# Nanobody variants against an RNA-binding S4 domain-containing protein

The target was an RNA-binding S4 domain-containing protein from Alphaproteobacteria.

Target sequence: MSEEADRARLDVWLWRARFFKTRSLATEFVSRKGVRLARGGLAVRKIDKPGYTIAPGDVLAFAIAGHPFHVEILALGVRRGPASEAVLLYNTAISRDEVDLSGQRGHIGAEKLLRSHR

Starting nanobody, numbered sequentially along the chain: EVQLVESGGGVVQPGGSLRLSCAASGFIFSNLRMYWYRQAAGIERELIASIPLSGRADYVDSVKGRFTISRDNSENTMYLQMNSLRAEDTGLYYCAALDVASLLSPGGGYLYWGQGTLVTVSS

Here is the predicted structure of the unmutated complex.
């Protein structure tokens, strides 16, 4: 009964968070490259199942085109909204004071790194 | 040469309070996702509280409303404020940390552990 509203598929979440332009790209990425997941202090796992259920508090690590991302899930979201909404779904797990955003900015990753600074 | 050191354990009566500290050294503290675990005799360690990098703390149901986890990045220290203590809270309390910068490394994602601090709740 309690399919908790706080759970979602890993590939769908990556798409909602705008790490991938389409759901199919997110699904393929998880299947082919995998995503490292840390949950509740348990041993870190490499997840290659796109439908793996994720939850707020999970820490994900993955690299897109050589650019590493370390994110903590804050919310599951309900849709793939604009970038300003998507960045509220996670926080960057690593502080970076000297990220060169102009020369190394990917379409998705650099914007998300910028958004996580406070 | 990384290290987590717990302190603040002791003997307290039911209904009492204790504050545990976990001092971290050798880490970039802001990259740590940190946890409190406890272990009662004959039971495996259980996660009881976690503090994310910037979000809300999480607790198991048995301690919600009684325990508060917090961190002070300027002191490189995490805390556990334990109020309304009960006999079943007796156990060895461990600080643990995940250095999230290590997650993409082979063999990364290892939890670091402190030595534990003993909490005894008895009349």
């Amino acid at each position: 009964m309690s399919e908790e509203a706080d759970r979602a598929r890993l590939d769908v979440w990556l798409w909602r968070a705008r790490f991938f332009k389409t759901r199919s790209l997110a699904t393929e990425f998880v299947s082919r490259k995998g995503v490292r997941l840390a949950r509740g202090g348990l041993a870190v796992r490499k997840i290659d199942k796109p439908g793996y259920t994720i939850a707020p508090g999970d820490v994900l690590a993955f690299a897109i085109a050589g650019h590493p991302f370390h994110v903590e899930i804050l919310a599951l979201g309900v849709r793939r909204g604009p970038a300003s909404e998507a960045v509220l779904l996670y926080n960057t797990a690593i502080s970076r004071d000297e990220v060169d955003l102009s020369g190394q900015r990917g379409h998705i990753g650099a914007e998300k790194l910028l958004r996580s600074h406070r | 040469e990384v290290q987590l050191v717990e302190s603040g354990g002791g003997v307290v009566q039911p209904g009492g309070s204790l504050r545990l500290s976990c001092a971290a050294s050798g880490f970039i503290f802001s990259n740590l996702r940190m946890y409190w675990y406890r272990q009662a005799a004959g039971i495996e360690r259980e996660l009881i509280a976690s503090i994310p990098l910037s979000g809300r703390a999480d607790y198991v149901d048995s301690v919600k409303g009684r325990f508060t986890i917090s961190r002070d990045n300027s002191e490189n220290t995490m805390y556990l404020q334990m109020n309304s203590l009960r006999a079943e809270d007796t156990g060895l309390y461990y600080c643990a940390a995940l250095d999230v910068a290590s997650l993409l490394s082979p063999g990364g994602g290892y939890l670091y552990w402190g030595q534990g601090t003993l909490v005894t709740v008895s009349s």

All structures and effects on binding were computational predictions rather than measurements.

## Step 1: L53V

Binder Leu53 in CDR2 had no assignable contacts, because the starting design could not be placed reliably on the target. With valine, predicted affinity was lower. The placement remained uncertain and offered no explanation.

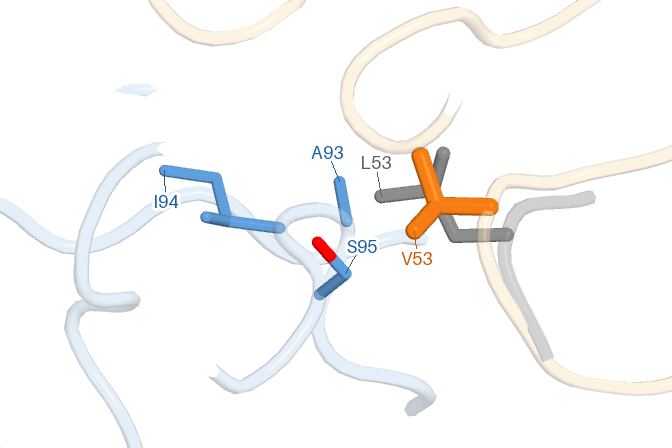
L53V near target Ala93, Ile94 and Ser95, with the old side chain gray, the new one orange and target residues blue. These views use one predicted model apiece and draw its polar contacts as dashes; the text follows the consensus of the predictions, so the two can differ.

## Step 2: L104V

Binder Leu104 in CDR3, whose partners were also unknown, was shortened to valine. The variant ranked lower than the parent sequence. No dependable complex emerged, so a loss of reach was only a possible cause.

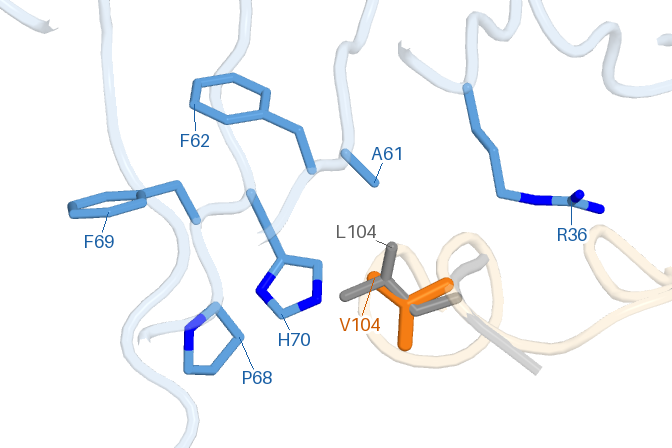
L104V near target Ala61, Phe62, Pro68 and His70.

## Step 3: D58F

An aromatic phenylalanine replaced the binder's acidic Asp58, a CDR2 residue without defined contacts. Predicted affinity fell. The binding mode stayed unresolved, leaving the reason open.

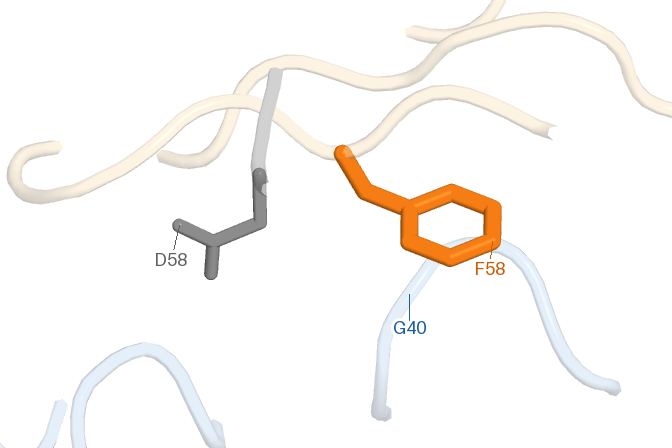
D58F near target Gly40.

## Step 4: R33Q

Binder Arg33 in CDR1, likewise without established partners, became neutral glutamine. The ranking was essentially unchanged. The complex was still ill defined, and the starting design remained the parent sequence.

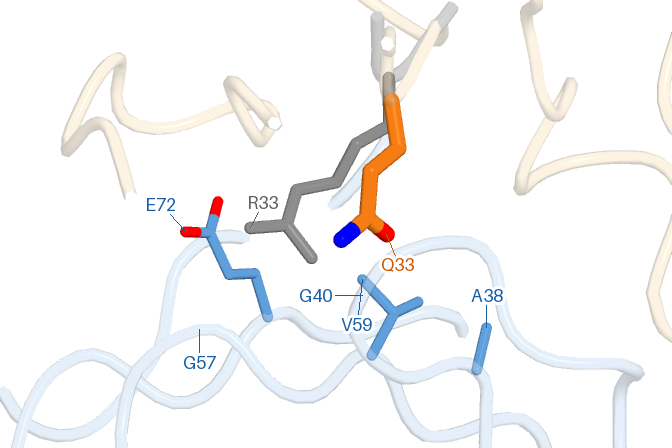
R33Q near target Gly57, Val59 and Glu72.

## Step 5: L111D

Aspartate replaced binder Leu111 in CDR3, for which no contacts could be assigned. Predicted affinity rose, and the mutation was carried forward. The nanobody now had a well-defined placement, with its Asp111 against target loop residue Leu42. That contact did not explain a preference for aspartate, which may instead have favored a suitable CDR3 conformation.

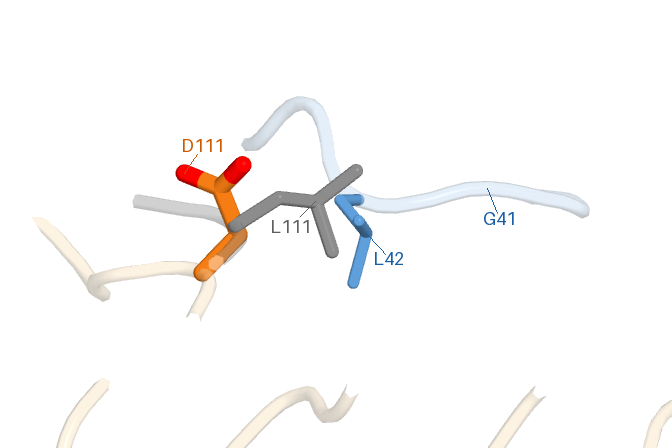
L111D near target Gly41 and Leu42.

## Step 6: G108R

Binder Gly108 in CDR3, which grazed target Arg36, became arginine. This variant ranked higher and became the parent sequence. Arg108 found no stable partner, but binder Leu53, Leu98 and Tyr110 gained contacts with target Glu72, Leu42 and Val44, respectively. A backbone hydrogen bond between binder Ser105 and target Arg36 disappeared. The benefit was probably indirect, with the loop resettling once its flexible glycine was gone.

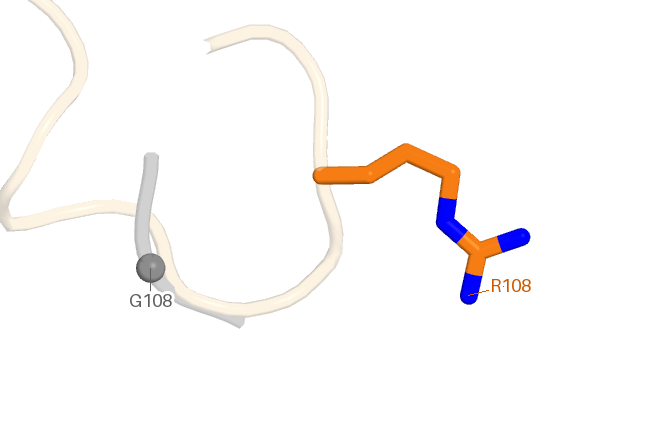
G108R, with no target residue near enough to be drawn.

## Step 7: P52N/L104W

Binder Pro52 in CDR2 became asparagine, and Leu104 became tryptophan. The proline had brushed target Glu72, while the leucine had nestled against target Ala61, Phe62, Pro68 and His70. Predicted affinity fell sharply, and the binder could no longer be placed reliably. Tryptophan may have been too bulky for the site, although the two mutations were not separated.

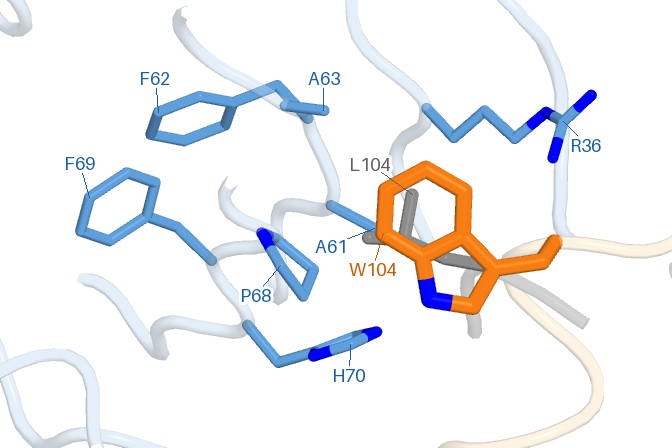
L104W near target Ala61, Phe62, Pro68 and His70.

## Step 8: D111L

Binder Asp111, which lay against target Leu42, was returned to leucine. The variant ranked far lower and lacked a defined binding mode. Aspartate therefore still mattered with binder Arg108 present, perhaps through loop shape or solvent exposure, even though its target neighbor was hydrophobic.

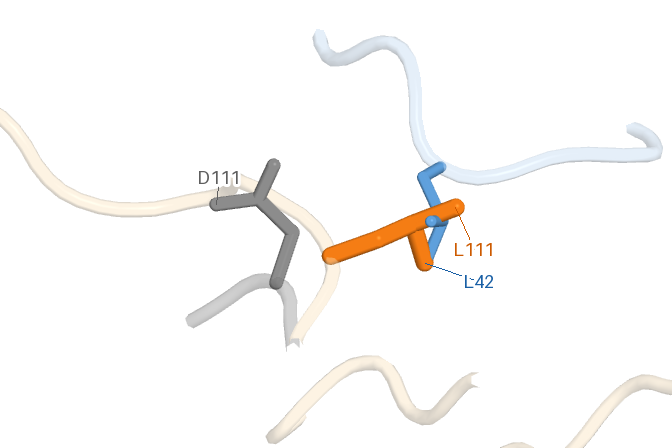
D111L near target Leu42.

## Step 9: Y35D

Binder Tyr35 in CDR1 hydrogen-bonded to the backbone of target Gly41 and rested against Gly41 and Leu42. With aspartate in its place, predicted affinity was much lower, and no reliable complex remained. The short, charged side chain probably could neither reach the backbone nor replace the ring's packing.

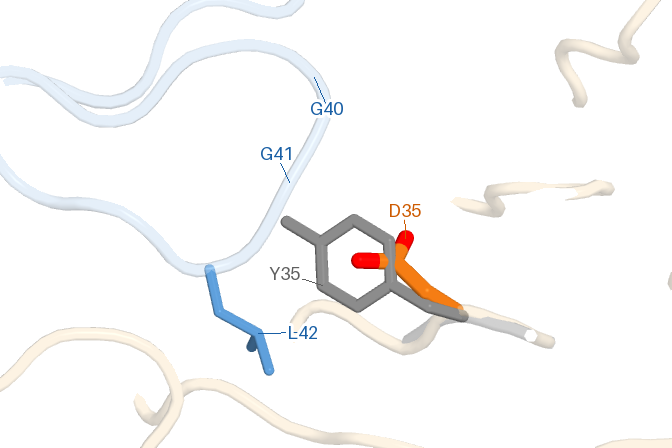
Y35D near target Gly40, Gly41 and Leu42.

## Step 10: V100I

Binder Val100 in CDR3, in contact with target Val59, His70 and Ala93, was enlarged to isoleucine. Predicted affinity held about level, and valine was retained. Isoleucine met the same residues, while binder Arg33 gained packing against target Val59. The extra carbon was apparently accommodated but added little.

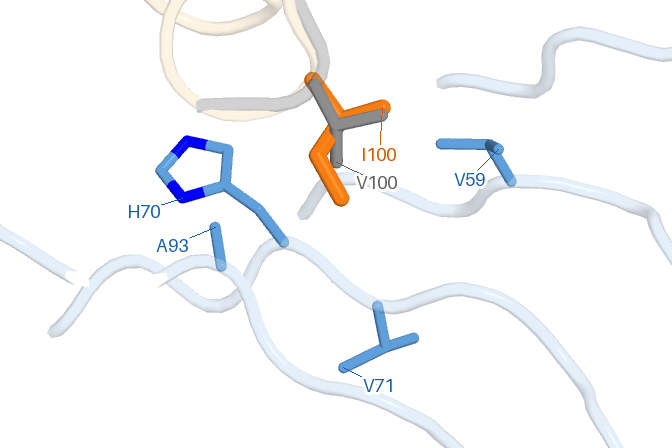
V100I near target Val59, His70 and Ala93.

## Step 11: L104T

Threonine replaced binder Leu104, which sat against target Ala61, Phe62, Pro68 and His70. The result ranked far below the parent sequence, and its placement became uncertain. Together with the valine and tryptophan-containing variants, this suggested that the largely nonpolar patch suited leucine's size and shape.

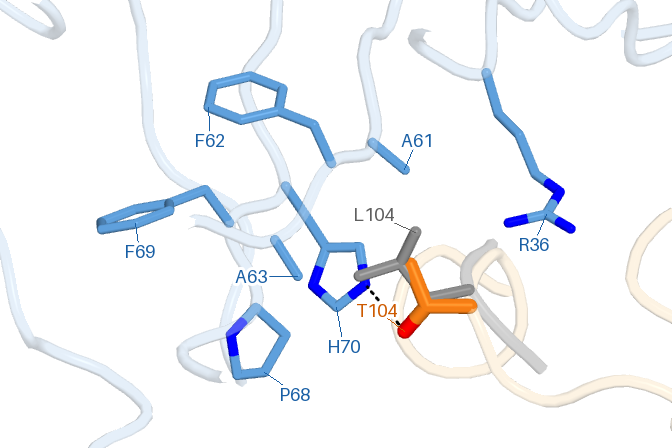
L104T near target Ala61, Phe62, Pro68 and His70.

## Step 12: P52T

Binder Pro52, in marginal contact with target Glu72, became threonine. Predicted affinity rose substantially, and the mutation was kept. Thr52 packed against target Gly57 and Glu72 and hydrogen-bonded to the latter, a strand residue. Binder Ser54 also gained a hydrogen bond to that glutamate, while binder Leu53 and Arg56 met target Ala93 and Pro56, respectively.

In exchange, target Glu72 lost its salt bridge with binder Arg33, as well as its packing and backbone hydrogen bond with binder Leu53. Threonine offers a hydroxyl donor that proline lacks, which likely helped CDR2 reorganize around the carboxylate.

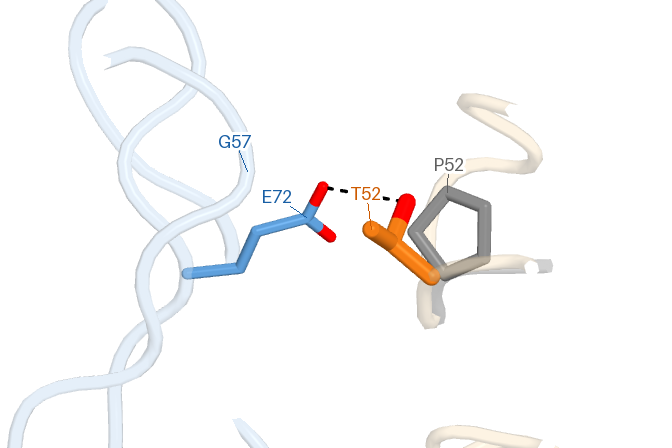
P52T near target Gly57 and Glu72.

## Step 13: S105E

Binder Ser105 in CDR3, by then without a persistent target contact, became glutamate. The ranking hardly moved, and the parent sequence was unchanged. Glu105 formed a salt bridge with target Arg96 in a helix, but the cost of desolvating the charges may have offset their attraction.

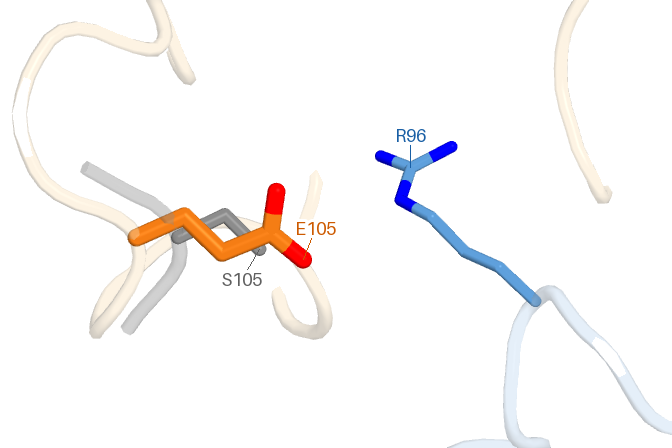
S105E near target Arg96.

## Step 14: R33L/A101L

Leucines replaced binder Arg33 in CDR1 and Ala101 in CDR3. The arginine had only skimmed target Arg39, Gly40, Gly41, Gly57 and Val59, and the alanine had lightly touched target His70, Ala93 and Ile94. Predicted affinity was higher, and both mutations entered the parent sequence.

Leu33 packed against target Val59, and Leu101 against target His70. Binder Leu53 regained its backbone hydrogen bond to target Glu72, while binder Val100 lost contact with target Ala93. Firmer nonpolar packing on the target's strands was a plausible cause, but neither mutation could be credited alone.

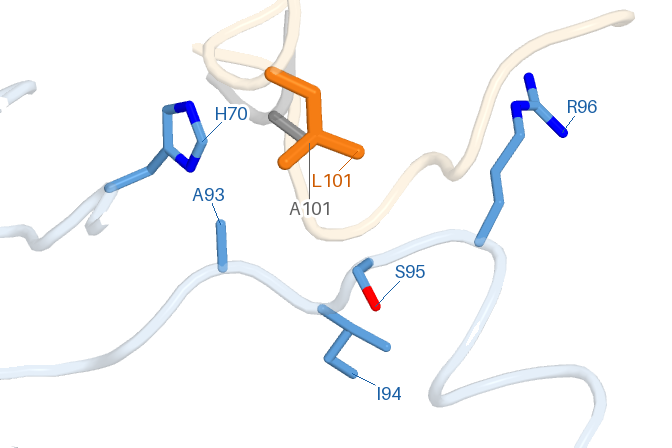
A101L near target His70, Ala93 and Ile94.

## Step 15: R108Y

Binder Arg108, which had no lasting partner on the target, became tyrosine. Predicted affinity was about the same, so arginine stayed. Tyr108 lay against target Arg36, Val44, Arg45 and Lys46, and binder Leu104 and Ser105 gained backbone hydrogen bonds to target Arg36. However, binder Leu98 and Tyr110 lost their packing with target Leu42 and Val44, respectively, so gains and losses may have canceled.

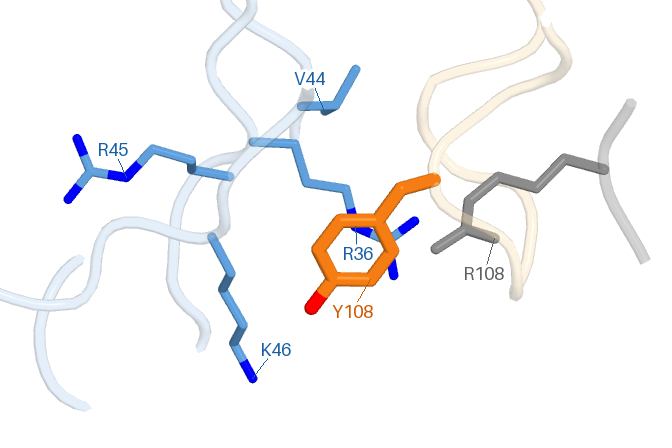
R108Y near target Arg36, Val44, Arg45 and Lys46.

## Step 16: R56M/V100L

Binder Arg56 in CDR2, touching target Pro56, became methionine, and binder Val100, touching target Val59, became leucine. The pair ranked lower and was not kept. Met56 contacted target Pro56, Gly57 and Leu74, and Leu100 contacted target Val59, His70 and Ala93. The backbone hydrogen bond between binder Leu53 and target Glu72 was lost, possibly outweighing the broader packing. Which mutation was responsible remained unclear.

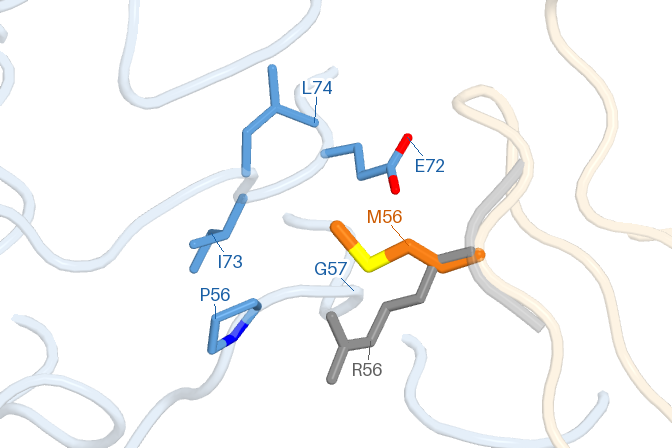
R56M near target Pro56, Gly57 and Leu74.

## Step 17: L103Y

Tyrosine replaced binder Leu103 in CDR3, which rested against target Val44 and Ala61. Predicted affinity fell steeply, and the mutation was discarded. No trustworthy placement remained, so the new contacts were unknown, but the larger, rigid ring may not have fitted against these small nonpolar residues.

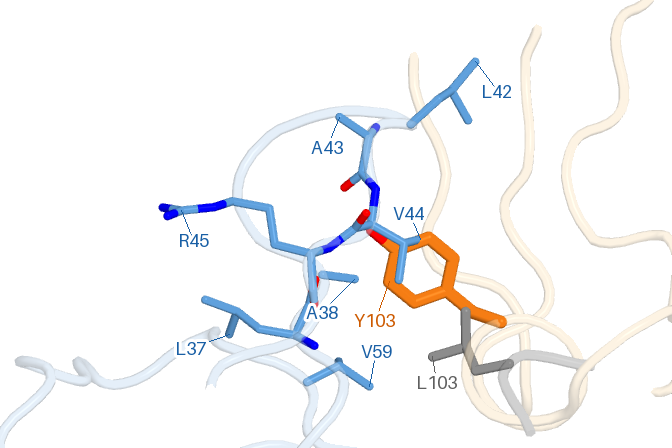
L103Y near target Ala38, Leu42, Val44 and Val59.

## Final design and interface preferences

The best design carried R33L/P52T/A101L/G108R/L111D. It ranked far higher than the start and had a well-defined predicted interface.

Final sequence: EVQLVESGGGVVQPGGSLRLSCAASGFIFSNLLMYWYRQAAGIERELIASITLSGRADYVDSVKGRFTISRDNSENTMYLQMNSLRAEDTGLYYCAALDVLSLLSPGRGYDYWGQGTLVTVSS

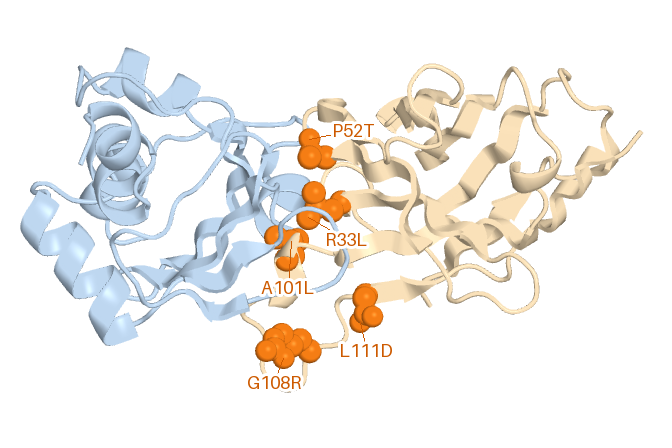
The final complex, with the target pale blue, the binder pale orange and side chains that differ from the start as orange spheres.

The predictions favored medium-sized aliphatic side chains over the target's strands and adjoining loops. Binder Leu33 and Val100 covered target Val59, and binder Leu101 met target His70. Binder Leu103 and Leu104 together covered target Val44, Ala61, Phe62 and Pro68. Target Leu42 was surrounded by binder Tyr35, Tyr37, Ala96, Leu98, Asp111 and Trp113, with the first tyrosine also bonding to the backbone of target Gly41.

At target Glu72, the predictions favored small hydrogen-bond donors, supplied by binder Thr52 and Ser54. They also preferred aspartate to leucine at binder position 111, and arginine to glycine at 108, where tyrosine did about as well as arginine.

The predictions argued against shortening binder Leu104, placing tyrosine at 103 or placing aspartate at 35. Added contacts alone were a poor guide, since neither a salt bridge at binder position 105 nor a larger side chain at 100 came with higher predicted affinity.